# Fitting a helical minibinder to a subtilisin-like protease

The target is a subtilisin-like protease fibronectin type-III domain-containing protein from rosid plants, and the sequence used here may be a single domain of it. The binding site consists largely of loops, with helices and strands alongside, and mixes aromatic and aliphatic side chains with polar groups.

Target sequence: MEPMLDASYLKATPFAYGAGNVQPNHAMDPGLIYDLTIYDYLNFLCAHHYNKSQINLFSDKPYACPKSFSLADFNYPSIAVPNLSADSVTITRIVTNVGSPGTYRVRVKAPAGVWVTIKPRRMKFKVIGEKKKFKVILKPKVEGKPRGYVFGELVWSDGKHHVRSPLVMKHTEN

Starting binder, 63 residues: DRERERIRKKILKKAIKKSKIQIILIKIMLRKKGISDEKREELELQLIMAKVNLENLVAMLNQ

Modelled complex:
Amino acid sequence: MEPMLDASYLKATPFAYGAGNVQPNHAMDPGLIYDLTIYDYLNFLCAHHYNKSQINLFSDKPYACPKSFSLADFNYPSIAVPNLSADSVTITRIVTNVGSPGTYRVRVKAPAGVWVTIKPRRMKFKVIGEKKKFKVILKPKVEGKPRGYVFGELVWSDGKHHVRSPLVMKHTEN
Amino acid sequence: DRERERIRKKILKKAIKKSKIQIILIKIMLRKKGISDEKREELELQLIMAKVNLENLVAMLNQ
């Protein structure tokens, strides 16, 4: 039975249970988190009818709102692209070390119809609280694009920790 | 070790507060009348991802 794919349905999928390394049967020690930053709040406010009072609470300086804000721009552990066009998309994520020092390597299971590239492929953390950035580059394939949402994942691991980030995407018809 | 755990806990507690605020903002936007079906779908996806993030952070703090 394939589940129907709309936003309310995604709550019950592996997308909802696997994001951010929650494992129902184990004590969690993921090593890395996707912390929200001030820019995540500012961009959300810009995209959703902000007022100056709300901006002033979060920013020491005038903030220039971006032209658009998409789901992919928010620093969530899950990566969702509900309108993946024919053009390549680059998504940035920032992770924060909350574990011991270590070197993380990435592995990827690409969603159907999409080439996925991660840069860099390794990240070394020396101290707790250290932040590092990585990019997820999504290139739609020419053929083999199913309708509806397609699922994949990326996992950062240092051998002890496994930081799972689901990928959920919907190809545009065009 | 003890100092690292104190820093870890502080980072997690701050992240939890941020995630709770984000969930509230998303819920406020979802209650607005006249939002398009496309915007509603985007917000509902954001809400799912924000709730999962909060659950993960709380689980990490409580171990």
């Amino acid at each position: 039975m394939e589940p129907m794919l709309d936003a309310s349905y995604l709550k019950a999928t592996p997308f909802a249970y696997g994001a951010g390394n929650v494992q129902p049967n184990h004590a969690m020690d993921p090593g890395l988190i996707y912390d929200l930053t001030i820019y995540d709040y500012l961009n959300f406010l810009c995209a959703h009818h902000y007022n100056k009072s709300q901006i002033n609470l979060f920013s020491d300086k005038p903030y220039a709102c971006p032209k658009s804000f998409s789901l992919a721009d928010f620093n969530y552990p899950s990566i969702a692209v509900p309108n993946l066009s024919a053009d390549s998309v680059t998504i940035t994520r920032i992770v924060t070390n909350v574990g011991s020092p270590g070197t993380y390597r990435v592995r990827v299971k690409a969603p159907a119809g999409v080439w996925v590239t991660i840069k860099p492929r390794r990240m070394k953390f020396k101290v707790i609280g250290e932040k590092k950035k990585f990019k997820v580059i999504l290139k739609p394939k020419v053929e083999g694009k199913p309708r509806g949402y397609v699922f994949g994942e990326l996992v950062w691991s240092d051998g002890k920790h496994h930081v799972r980030s689901p990928l959920v995407m919907k190809h545009t018809e065009n | 070790d003890r100092e690292r755990e104190r820093i870890r806990k502080k980072i997690l507690k701050k992240a939890i507060k941020k995630s709770k605020i984000q969930i509230i903002l998303i819920k406020i936007m979802l209650r607005k009348k006249g939002i398009s079906d496309e915007k509603r779908e985007e917000l509902e996806l954001q809400l799912i991802m924000a709730k999962v993030n909060l659950e993960n952070l709380v689980a990490m703090l409580n171990q």

The binder has two helices joined by a loop. Helix 1 runs from target V98 and I128, past D35 and Y41, to F44 and H48. Helix 2 returns across target L71, F15 and Y76 toward M28. Each variant is built on the best design so far, called the template, and compared with it. All structures and outcomes here are computed rather than measured, and real binding may differ.

## Along the two helical faces

Does the A50->Y + N56->Q variant enhance binding to the target? No, it greatly reduces predicted binding. In the template, binder A50 on helix 2 rests against target Y76, while binder N56 only grazes the target loop at A19, G20 and N21. Both substitutions add bulk and might crowd these spots, but the variant has no reliable modelled placement, and their effects cannot be separated.

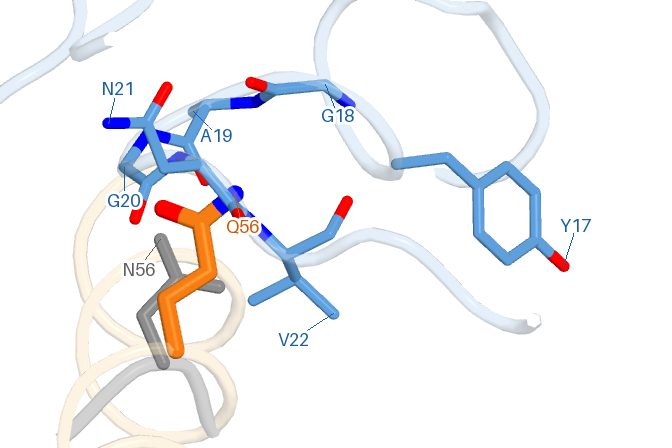
N56->Q near target A19, G20 and N21, with the variant laid onto the template's pose, the old side chain in gray, the new one in orange and target residues in blue. The close-ups each come from a single predicted structure, whose polar contacts are dashed; only those that persist from model to model count as bonds in the text.

What verdict would you give I26->F + Q63->I for binding the target? Unfavourable; predicted binding goes down. Binder I26 lies against target F44, and the binder's terminal Q63 hydrogen-bonds to the backbone of target M28 and D29. An isoleucine side chain cannot form such bonds, and phenylalanine needs more room than isoleucine. Either could matter, since the variant's position on the target is uncertain.

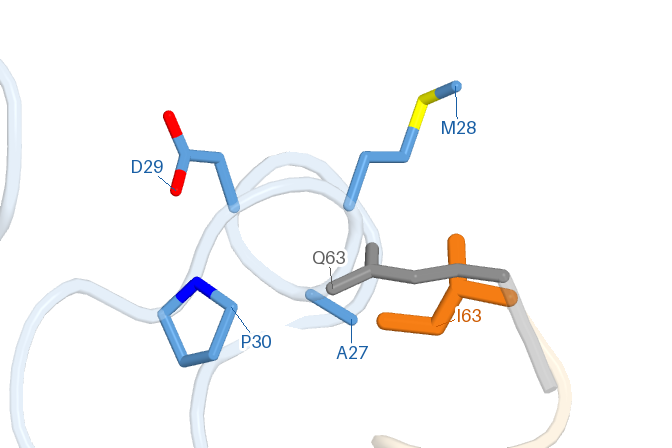
Q63->I beside target A27, M28, D29 and P30.

Does I11->F + N56->Q leave the binder's affinity intact? No, predicted affinity drops sharply. Binder I11 on helix 1 makes a nonpolar contact with target V98, and no dependable structure shows where a ring would go. N56->Q comes under suspicion because it appears in a second large loss, although it again has a partner.

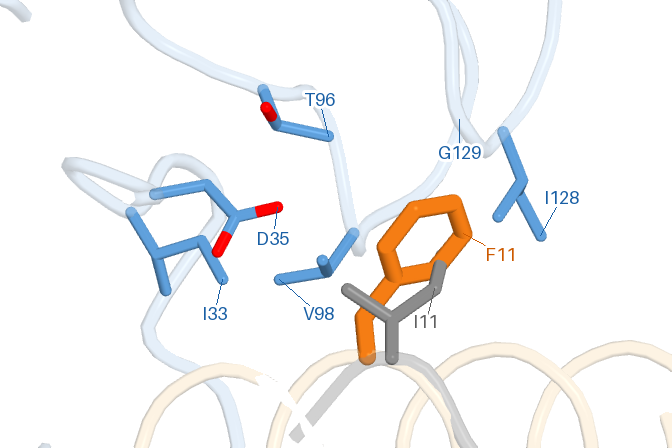
I11->F with target I33, V98 and I128 among its neighbours.

Does M49->L enhance binding? No, it is expected to weaken it. Binder M49, midway along helix 2, reaches target F15, Y76, S78 and A80. Leucine keeps the aromatic neighbours but loses S78 and A80, which suggests that methionine's long, flexible chain reaches a strand that a shorter, branched one cannot.

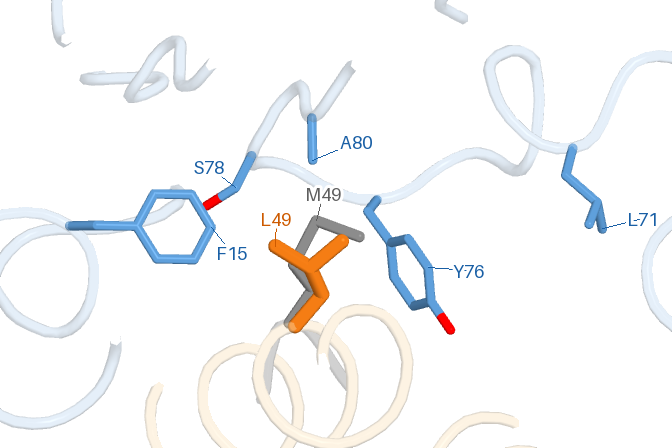
M49->L among target F15, L71, Y76, S78 and A80.

What verdict would you give K18->F? Unfavourable; modelled binding goes down. Binder K18 forms a salt bridge with target D35, hydrogen-bonds to the backbone of target L36, and lies along L36 and Y41. The variant cannot be placed with confidence, but losing the charged amino group is a plausible cause, as a phenyl ring replaces neither polar interaction.

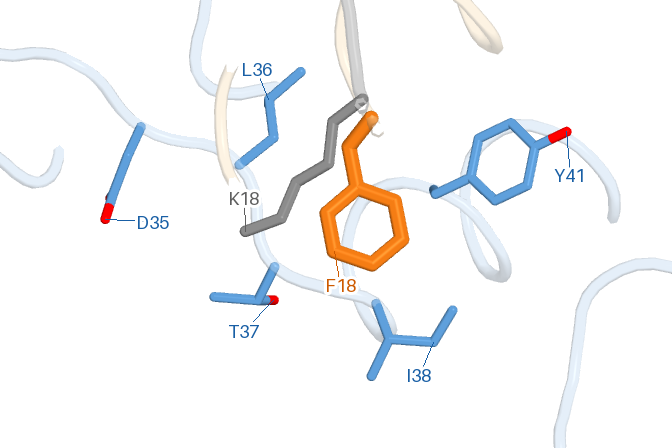
K18->F near target D35, L36 and Y41.

## Helix 1 and the connecting loop

Does R8->T + K51->S leave affinity intact? Yes, predicted affinity is about the same. Binder T8 keeps arginine's contact with target V98, adds a hydrogen bond to its backbone, and touches target M28 and P30. Binder position 51 makes no lasting contact in either form. Binder E5 and K9 also meet target M28 while Q63 lets go of it, so gains and losses may cancel. The starting design remains the template.

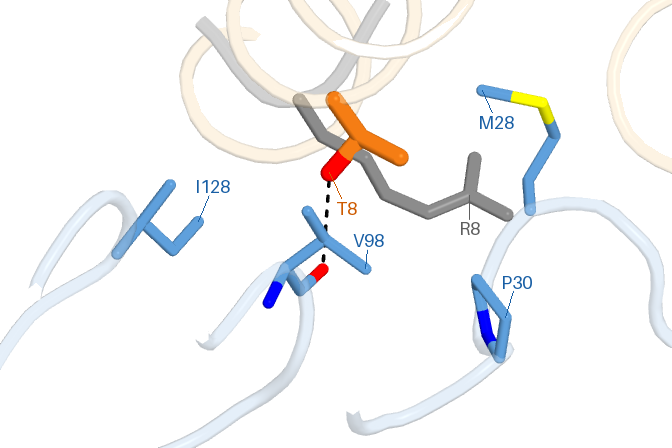
R8->T with target M28, P30, V98 and I128.

Does K32->D enhance binding? Yes, it enhances predicted binding, and this variant becomes the template. Binder position 32 sits in the connecting loop, where neither lysine nor aspartate steadily touches the target. Elsewhere, binder L43 gains a contact with target F44. Reversing the charge may alter how the loop holds the helices, but direct contacts do not explain the gain.

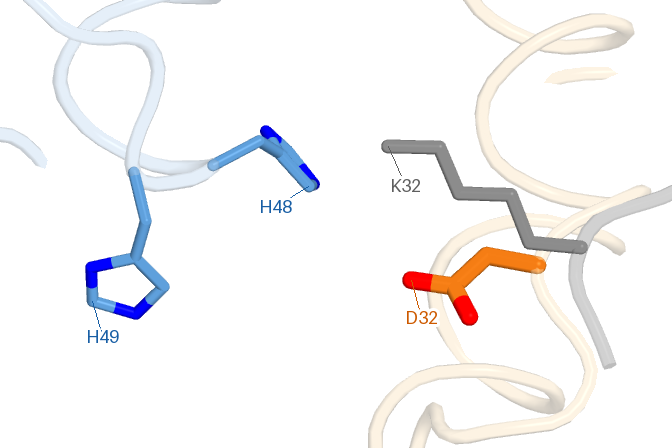
K32->D shown with target H48 and H49.

What verdict would you give A15->Q? Strongly unfavourable; predicted binding falls steeply. Binder A15 on helix 1 only brushes target I33 and D35, but a light contact need not mean spare room. Glutamine may be too large here, though the variant yields no trustworthy pose to confirm it.

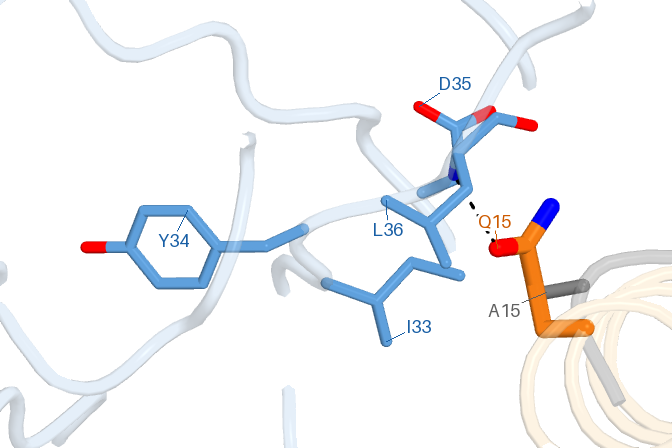
A15->Q beside target I33, Y34, D35 and L36.

Does M29->L leave affinity intact? No, computed affinity drops. At this end of binder helix 1, both side chains touch target F44, H48 and Y50. The differences lie elsewhere: binder L25 loses target F44 and binder Q63 loses its packing against target M28, while binder R8 gains target V98. Leucine's branching may subtly change how the helix sits.

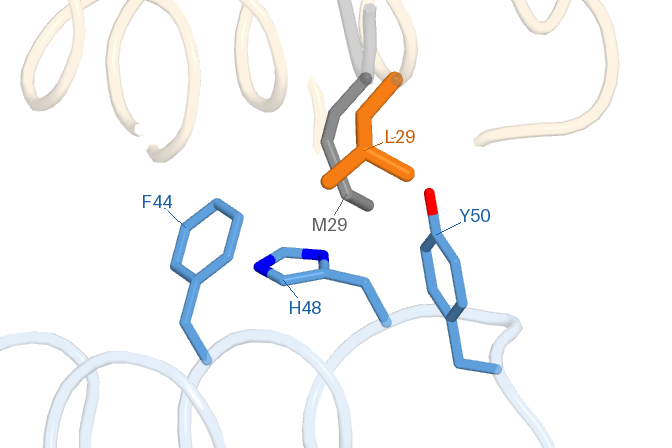
M29->L with target F44, H48 and Y50.

## The middle of helix 1 and the ends of helix 2

Does A15->H + Q22->T enhance binding? No, predicted binding is far weaker. In the template, binder Q22 lies against target L36 and Y76 and hydrogen-bonds to Y76. Threonine may be too short for that job, and histidine puts another large group where binder A15 faces target I33 and D35. The bound arrangement is uncertain, and neither substitution can be singled out.

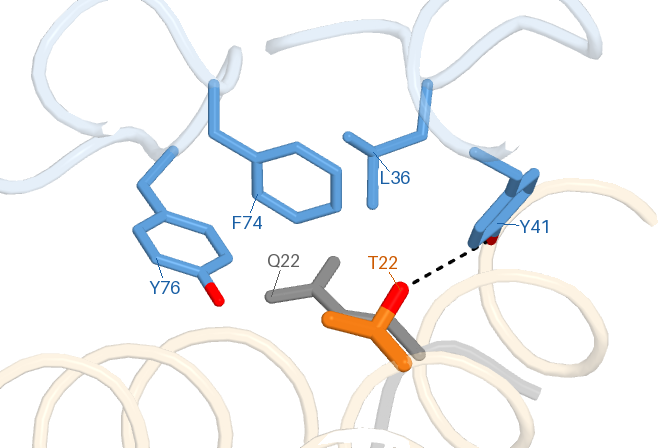
Q22->T among target L36, Y41, F74 and Y76.

What verdict would you give E42->Q? Unfavourable; binding is predicted to decline. Binder E42, early in helix 2, touches target L71. Glutamine keeps that contact and adds target P82, while the distant binder Q63 stops packing against target M28. The negative charge may be useful, but the contacts offer no clear explanation.

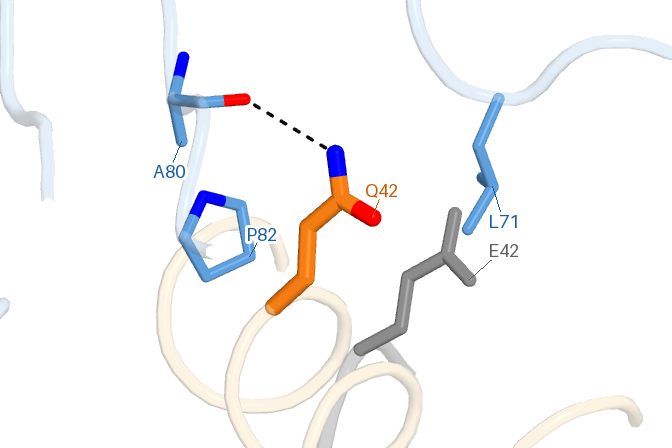
E42->Q near target L71, A80 and P82.

Does K18->M leave affinity intact? No, predicted affinity falls a long way. Binder M18 touches target L36 and T37, but the salt bridge to D35 and the hydrogen bonds to L36 and Y41 are gone. Binder Q22 also loses target L36, and binder L25 and L43 lose target F44. Together with K18->F, this suggests that a hydrophobic side chain cannot stand in for lysine's charged tip.

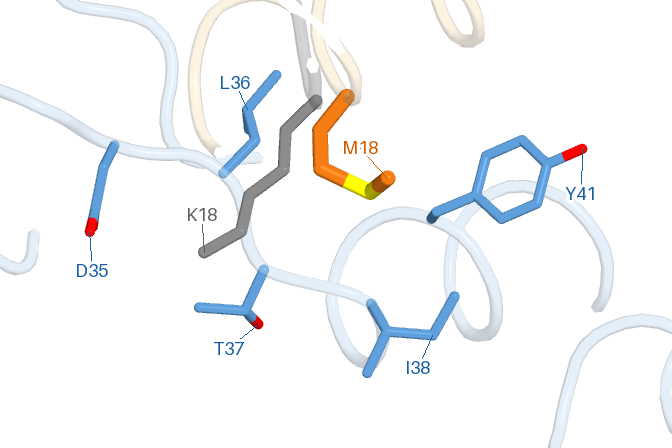
K18->M beside target D35, L36, T37 and Y41.

Does A59->F enhance binding? No, it reduces modelled binding. Binder A59, near the end of helix 2, scarcely reaches target M28, whereas phenylalanine settles against it. Ring and methionine are usually compatible partners, so this added contact leaves the loss unexplained.

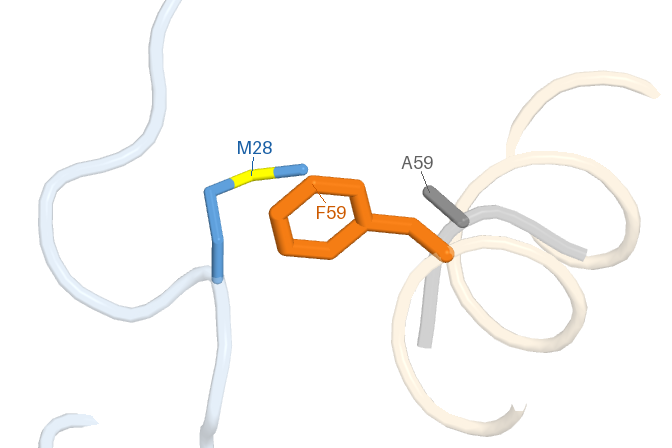
A59->F next to target M28.

## From the ends of helix 1 to the face of helix 2

What verdict would you give R4->F + M29->A? Favourable; predicted binding goes up, and both substitutions join K32->D in the template. Binder R4 only skims target G99, S100 and I128, whereas F4 lies against them, plausibly because a flat ring suits these loops. Binder A29 keeps target F44 and H48 but gives up Y50, and binder N56 gains a hydrogen bond to target N21. Neither substitution is tested alone, so the credit belongs to the pair.

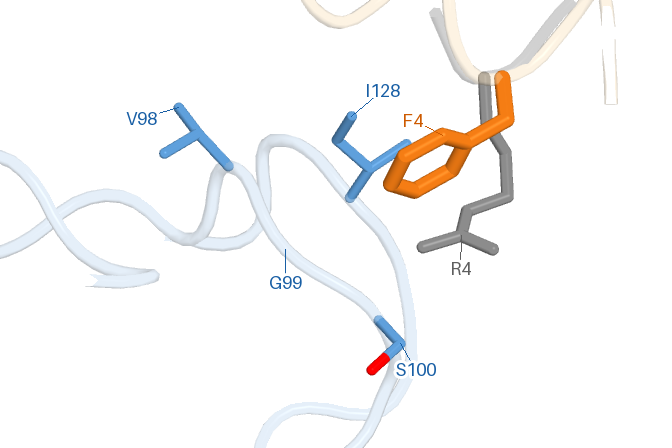
R4->F with target V98, G99, S100 and I128.

Does A15->Q + V52->E leave affinity intact? No, affinity is expected to drop greatly. Binder Q15 now presses on target I33 and D35 and hydrogen-bonds to the L36 backbone, but binder K18 loses its salt bridge to D35. On helix 2, binder V52 touches target A16 and A19, while the charged E52 keeps only A19.

Elsewhere, binder Q22 trades its contact with target L36 for a hydrogen bond to Y76, binder E41 gains a salt bridge to target K170, and binder N56 loses its bond to the target A19 backbone. Since A15->Q alone is costly on the earlier template, it probably contributes here, perhaps by intruding on K18's partners.

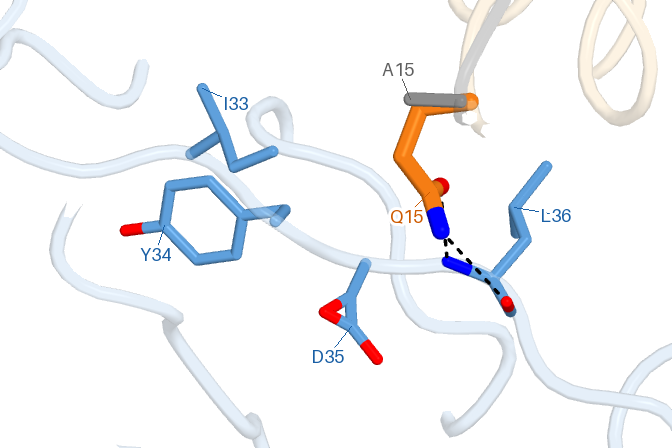
A15->Q alongside target I33, Y34, D35 and L36.

Does L45->F enhance binding? No, it severely reduces predicted binding. Binder L45 on helix 2 nestles among target L10, F15 and L71, whereas F45 finds no stable contact. The binder shifts, separating its Q22, K39 and L43 from target Y41, H48 and F44, respectively. The ring is probably too bulky for the space leucine occupies.

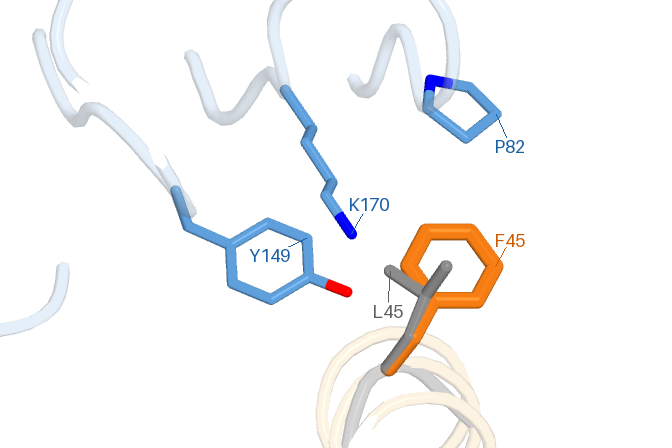
L45->F with the old binder laid onto the new pose, shown with target P82, Y149 and K170.

What verdict would you give K39->F + N56->Q? Strongly unfavourable; predicted binding is much lower. Early in helix 2, binder F39 keeps lysine's contact with target H48 and adds L71. Binder L45 and M49 both lose L71, though L45 gains target P82. Binder N56 fits against target G20 and N21 and hydrogen-bonds to N21 and the A19 backbone, while Q56 merely brushes target A19, A27 and P30. The ring may compete for L71 and the longer amide may overshoot its partners, but their shares are unknown.

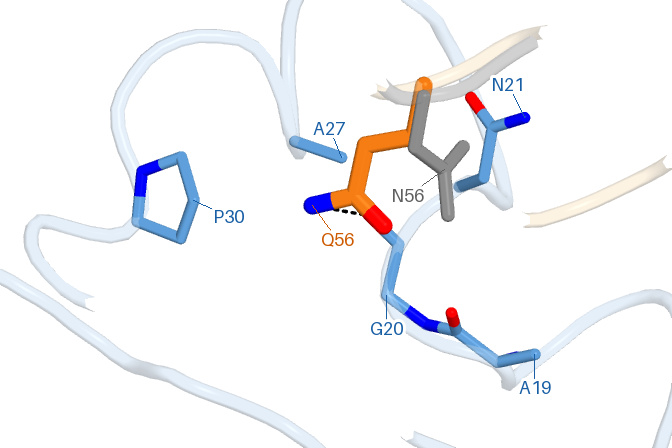
N56->Q with target A19, G20, N21, A27 and P30.

## The whole interface

The best design carries R4->F + M29->A + K32->D. It is predicted to bind far better than the starting binder, and its interface is modelled with confidence.

Best sequence: DREFERIRKKILKKAIKKSKIQIILIKIALRDKGISDEKREELELQLIMAKVNLENLVAMLNQ

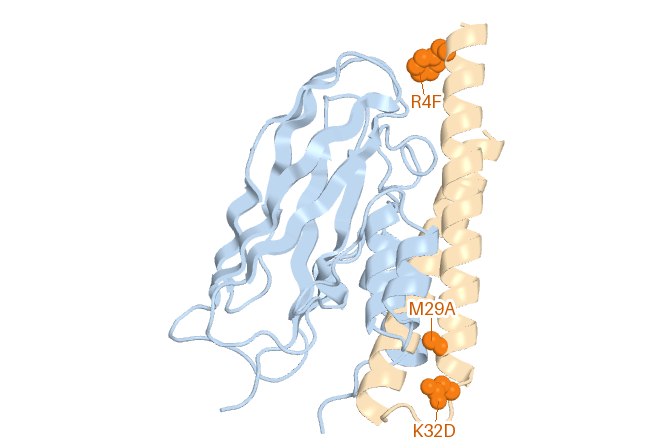
The whole final complex, with the target in pale blue, the binder in pale orange and the side chains that differ from the start as orange spheres.

On helix 1, the predictions favour a lysine at position 18 to pair with target D35 and the L36 backbone, with a small alanine nearby at 15. Nonpolar contacts flank this anchor: binder I7 and I11 cover the target's V98 and I128 patch, and binder L25 and I26 meet target F44. Phenylalanine at binder position 4 and alanine at 29 are favoured as a pair, and aspartate at 32 appears to help indirectly.

On helix 2, they favour leucine at 45 and the longer methionine at 49 against the hydrophobic surface around target F15 and L71. Amides supply hydrogen bonds, from binder Q46 to target Y76 and from binder N56 to target A19 and N21. Glutamate is preferred to glutamine at binder position 42.

The predictions argue against enlarging binder A15, replacing K18 with a hydrophobic residue, placing leucine at 29 or 49, or placing phenylalanine at 45 or 59. N56->Q also deserves caution, since every variant containing it fares much worse, although it is never tested alone. On this target, an extra contact often brings no predicted gain, so weigh each one against the interactions it may displace.